# Fitting a helical minibinder to a YdhG-like domain

How can a small protein cover a surface that is both oily and positively charged? The site on this YdhG-like domain-containing protein presents aromatic and aliphatic side chains on its strands, with lysines and arginines in the adjoining loops. A binder has to shield the nonpolar groups from water while leaving the charges paired or solvated.

Target sequence: MLTPLESFYLNQEEPLRGCFMALRDCILKQDEHITAEWKYKLPFFYFKGKMLCYLWIHKKYRQPYIGIVEGNRIAHPDLLQEKRARMKILLIAPERDLPVEKIGQILRAALALY

Starting binder, 63 residues: DFDENLLISKMPDVALLMKDTSMAKEVNKKLTDIGEEIIKGNLKKAYELFDELVKEVEEFLNQ

Nothing here has been measured: all structures and effects on binding are computed predictions. Each mutant is made from and compared with the baseline, the best design so far.

## 1. S9K

The binder's S9, in helix 1, rests against target R84 and M87. Under S9K, the predicted affinity moves sharply downward, and the starting design remains the baseline.

The mutant has no reliable bound arrangement, so its contacts are unknown. A long, positive lysine may crowd a space suited to serine while also repelling R84.

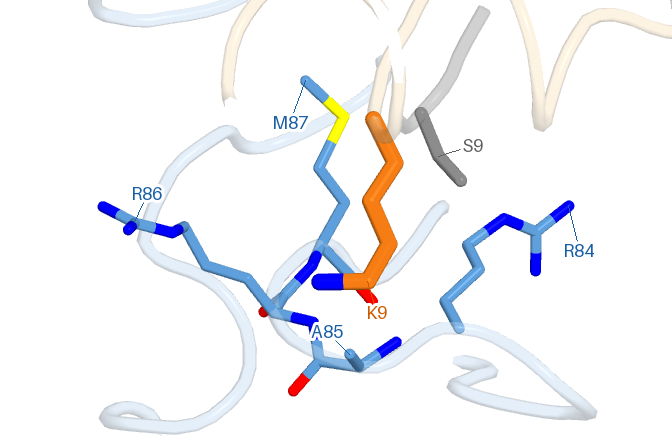
S9K overlaid on the earlier design's pose, with the old side chain gray, the new one orange and target R84, A85, R86 and M87 blue. Throughout, dashed lines are the polar contacts of just the one model drawn; the description keeps to bonds found in a majority of the models.

## 2. L6R

L6, also in binder helix 1, lies against the target loop residues K83 and R84. As a variant of the baseline, L6R is predicted to be a much weaker binder, so leucine stays.

No dependable complex emerges. Lysine and arginine have hydrocarbon stems that leucine can cover, and a polar replacement probably does this less well, here with the added burden of like charge.

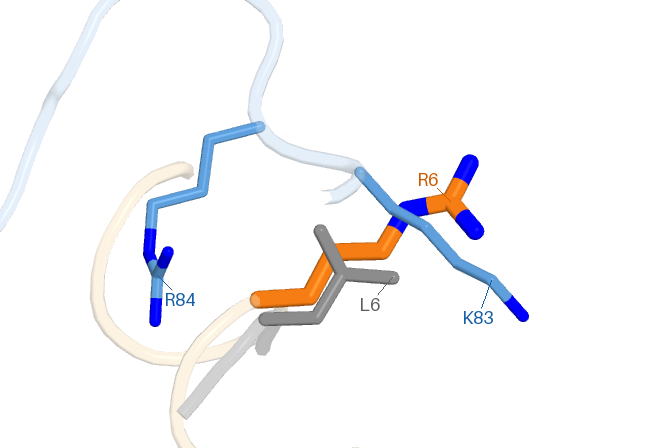
Binder change L6R with target K83 and R84.

## 3. L31D

In binder helix 2, L31 leans on the target's Y40. Here's my read on L31D: probably a large loss in predicted affinity. The change is dropped.

The binder's placement becomes uncertain. Aspartate is short and costly to remove from water, which likely makes it a poor substitute for leucine against an aromatic ring.

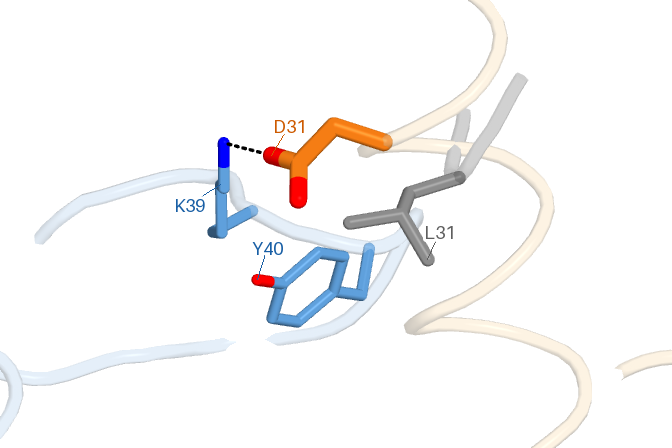
Binder change L31D with target K39 and Y40.

## 4. S9D and D13I

Binder S9 touches target R84 and M87, while D13, a helical turn along, forms a salt bridge with target R86. Under S9D and D13I together, the computed affinity falls steeply, and neither is kept.

There is no trustworthy pose to inspect. Isoleucine cannot form the salt bridge, and aspartate may bring an unwelcome charge beside M87, but the two effects cannot be separated.

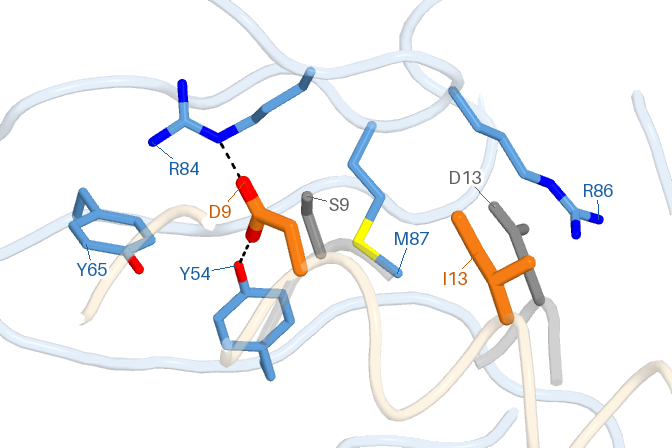
Binder changes S9D and D13I with target Y54, Y65, R84, R86 and M87.

## 5. L31R

Binder L31, the neighbor of target Y40, now becomes arginine. As a variant of the baseline, L31R is expected to bind far more weakly and is set aside.

Its contacts cannot be assigned with confidence. Since both charges fare badly here, losing leucine's nonpolar fit is a likelier cause than the sign of the charge.

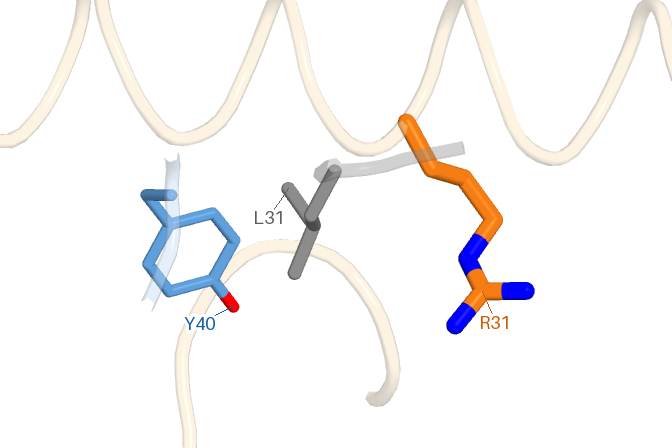
Binder change L31R with target Y40.

## 6. E36D

E36, in binder helix 2, lies alongside target K41 and forms a salt bridge with it. My read on E36D is that it probably makes no real difference to predicted affinity. The baseline keeps glutamate.

Aspartate preserves both the packing and the salt bridge. The flexible lysine can presumably reach an acid that is one carbon shorter.

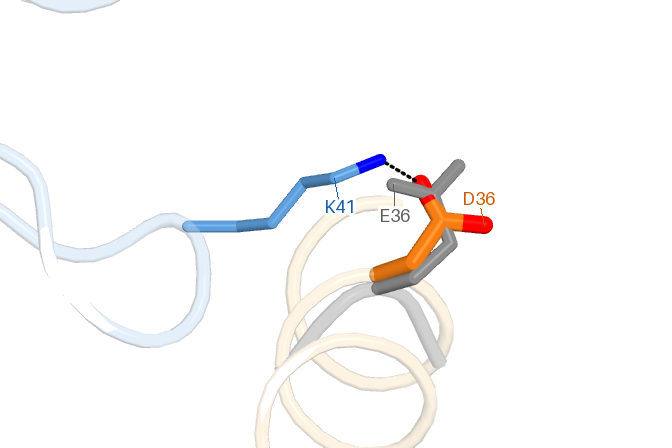
Binder change E36D with target K41.

## 7. N5D

N5, in binder helix 1, sits against target H58 and Y65 and hydrogen-bonds to the tyrosine. Under N5D, the predicted affinity moves strongly upward, and this mutant becomes the baseline.

D5 retains those contacts and adds hydrogen bonds to H58 and the backbone of target K59. Elsewhere, binder L16 now meets target R86. Aspartate has nearly the shape of asparagine but is a stronger hydrogen-bond acceptor, so it probably engages these donors without extra bulk. Its charge may also suit the nearby lysines.

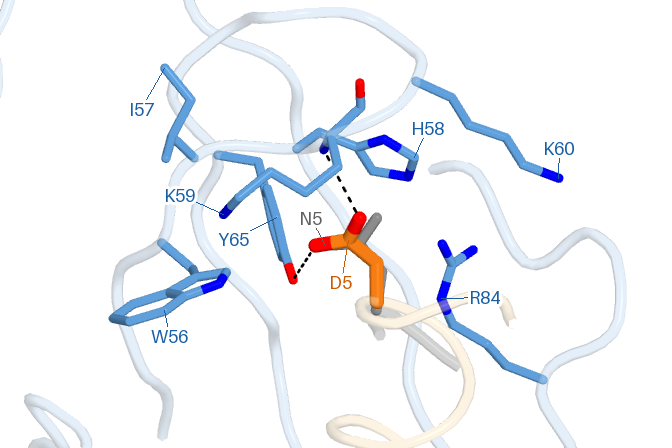
Binder change N5D with target W56, I57, H58, K59, K60, Y65 and R84.

## 8. G35Y

G35, in binder helix 2, only grazes target Y40 and K41. As a variant of the new baseline, G35Y is a much weaker binder in the prediction, so glycine stays.

The binder shifts, and the tyrosine finds no lasting partner. Binder E4 loses its hydrogen bond to target W56, while D5 loses its packing against target H58 and its bond to the K59 backbone. The ring probably does not fit, and the resulting movement disturbs the other helix.

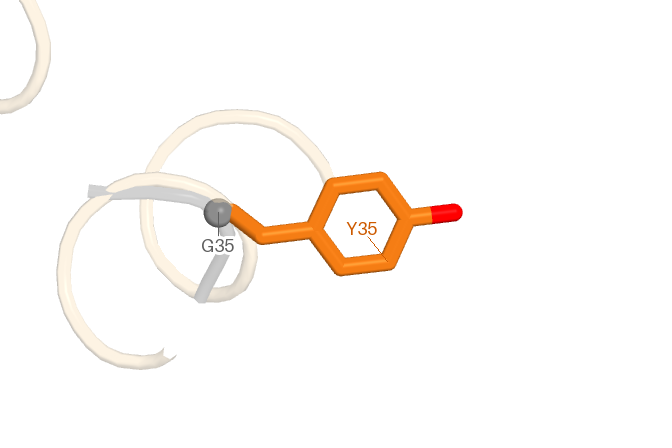
G35Y with the old binder laid onto the new pose and no target residue drawn.

## 9. E4W and A15F

In binder helix 1, E4 hydrogen-bonds to target W56 and lies against K59, forming a salt bridge. Binder A15 just brushes target Y40 and M51. My read on E4W with A15F: probably a large loss in computed affinity. Both are discarded.

No convincing bound structure results. Tryptophan gives up the charge pair, and either new ring could crowd the interface, so neither change can be blamed alone.

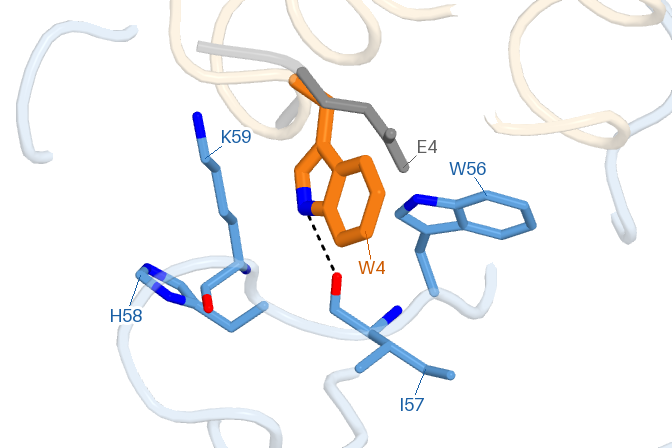
Binder change E4W with target W56, I57, H58 and K59.

## 10. L6Q and I8T

Binder L6 covers target K83 and R84, while I8, in the same helix, nestles against the target strand residues L42, Y54 and W56. Under L6Q and I8T, the modelled affinity drops a long way, and the baseline stands.

The binder adopts a different pose in which neither new residue keeps hold of the target. Making both side chains more polar plausibly weakens the packing that positions helix 1, though their shares of the loss are unknown.

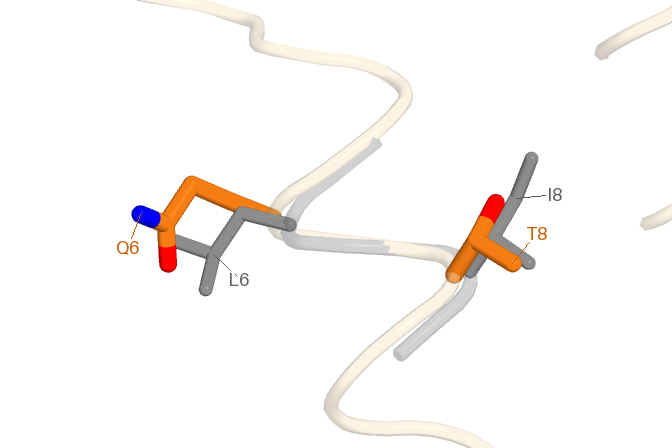
I8T and L6Q with the old binder laid onto the new pose and no target residue drawn.

## 11. E4W and I8L

This mutant replaces binder E4, the partner of target W56 and K59, and binder I8, which meets target L42, Y54 and W56. As a variant of the baseline, E4W with I8L is predicted to bind far more weakly and is not retained.

The pose is unresolved. Leucine branches differently from isoleucine and might fit less well, but E4W, shared with mutant 9, could account for the loss by itself.

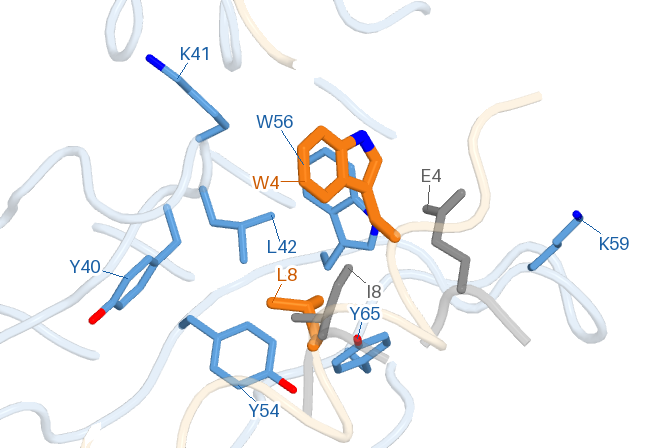
Binder changes I8L and E4W with target Y40, K41, L42, Y54, W56, K59 and Y65.

## 12. I8T

Here binder I8, facing target L42, Y54 and W56, changes alone. Here's my read on I8T: probably a severe loss in predicted affinity. Isoleucine stays.

The binder cannot be placed reliably. Threonine keeps the branching but is smaller and carries a hydroxyl, so it likely covers this hydrophobic patch poorly. A large loss therefore does not require the L6Q of mutant 10.

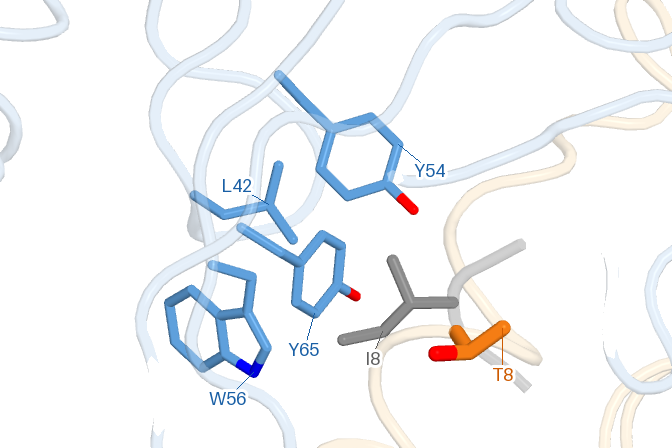
Binder change I8T with target L42, Y54, W56 and Y65.

## 13. D13Y

Binder D13 pairs its charge with target R86. Under D13Y, the predicted affinity hardly moves, and the baseline keeps aspartate.

Tyrosine lies against target V69, R86 and M87 and hydrogen-bonds to the V69 backbone. The salt bridge disappears, as does the contact between binder L16 and R86. These gains and losses seem to cancel, which also suggests that the missing salt bridge may not fully explain mutant 4.

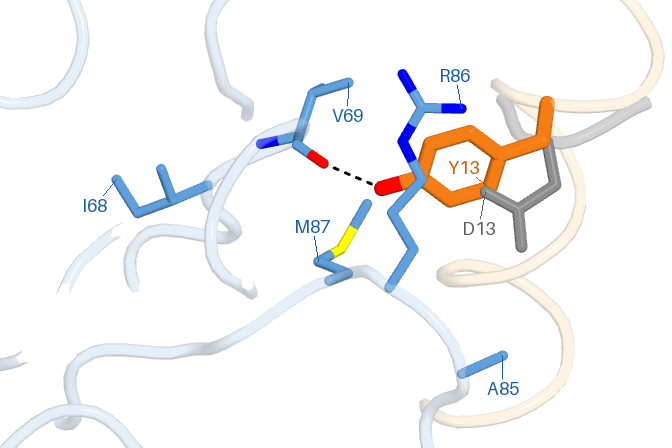
Binder change D13Y with target I68, V69, A85, R86 and M87.

## 14. L31Y

Binder L31, resting on target Y40, is exchanged for an aromatic residue. As a variant of the baseline, L31Y is computed to be a far weaker binder, and leucine remains.

No well-defined complex is obtained. Tyrosine is uncharged, so charge alone cannot explain this position. Taken with aspartate and arginine, it suggests a preference for a nonpolar side chain of about leucine's size and shape.

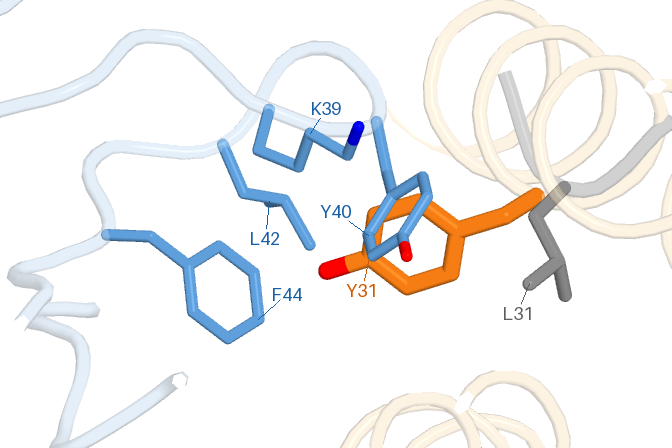
L31Y overlaid on the earlier design's pose, with target K39, Y40, L42 and F44.

## 15. P12V and K30R

P12, in binder helix 1, contacts target F44, M51 and M87, whereas K30, in helix 2, has no consistent target partner. My read on P12V with K30R: probably a gain in predicted affinity. Both changes enter the baseline.

V12 keeps proline's partners and also reaches target V69, while R30 remains unengaged. Binder A15 and N28 now pack against target Y40, and binder M11 loses that contact. Valine is the likelier contributor, since it extends the nonpolar contact and restores a backbone hydrogen-bond donor to the helix, but neither change is tested alone.

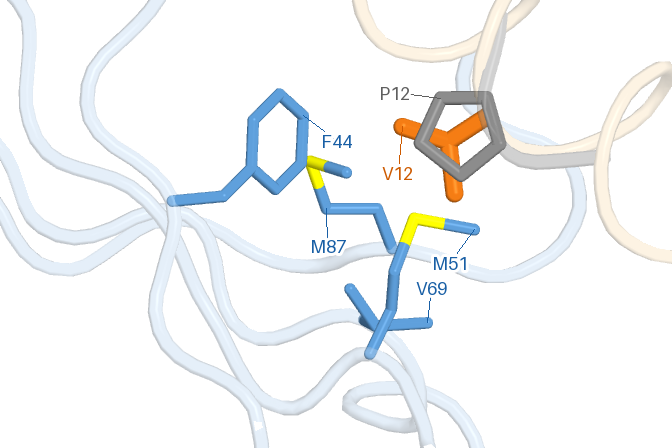
Binder change P12V with target F44, M51, V69 and M87.

## 16. I38F

I38, in binder helix 2, makes only glancing contact with target W56. Under I38F, the expected affinity stays about level, so the change is not carried forward.

Phenylalanine settles against target L42, and binder E36 gains packing against target K41. The contacts do not explain why these additions bring no clear benefit.

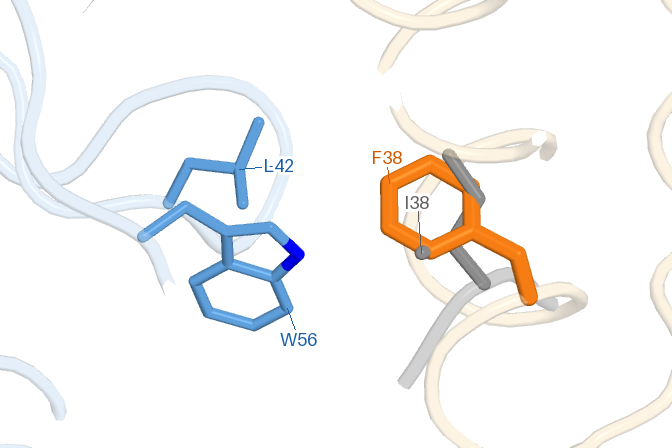
Binder change I38F with target L42 and W56.

## What the target wants from a binder

The best design is mutant 15, which carries N5D, P12V and K30R. It has a confidently modelled interface and is predicted to bind far more strongly than the starting design.

Final sequence: DFDEDLLISKMVDVALLMKDTSMAKEVNKRLTDIGEEIIKGNLKKAYELFDELVKEVEEFLNQ

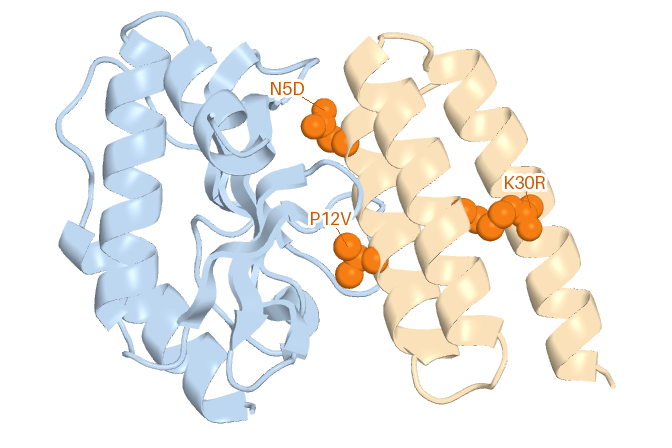
The whole final complex, with the target pale blue, the binder pale orange and the side chains that differ from the start as orange spheres.

The predictions favor medium-sized nonpolar side chains over the target's hydrophobic surface. Binder I8 covers target L42, Y54 and W56, and binder L31 meets target Y40. Valine at binder position 12, introduced together with K30R, spans target F44, M51, V69 and M87.

Around that core, they favor well-placed acids. The clearest case is binder D5, which hydrogen-bonds to target H58, Y65 and the K59 backbone. Binder E4 pairs with target K59, although its own contribution is never isolated. Other positions are more tolerant: binder position 36 accepts either acid opposite target K41, and position 13 accepts aspartate or tyrosine beside target R86.

The predictions also favor keeping binder L6 and S9 against the basic loop around target R84. They argue against positive charge at either position, threonine at 8, a charged residue or tyrosine at 31, and a bulky ring in place of G35.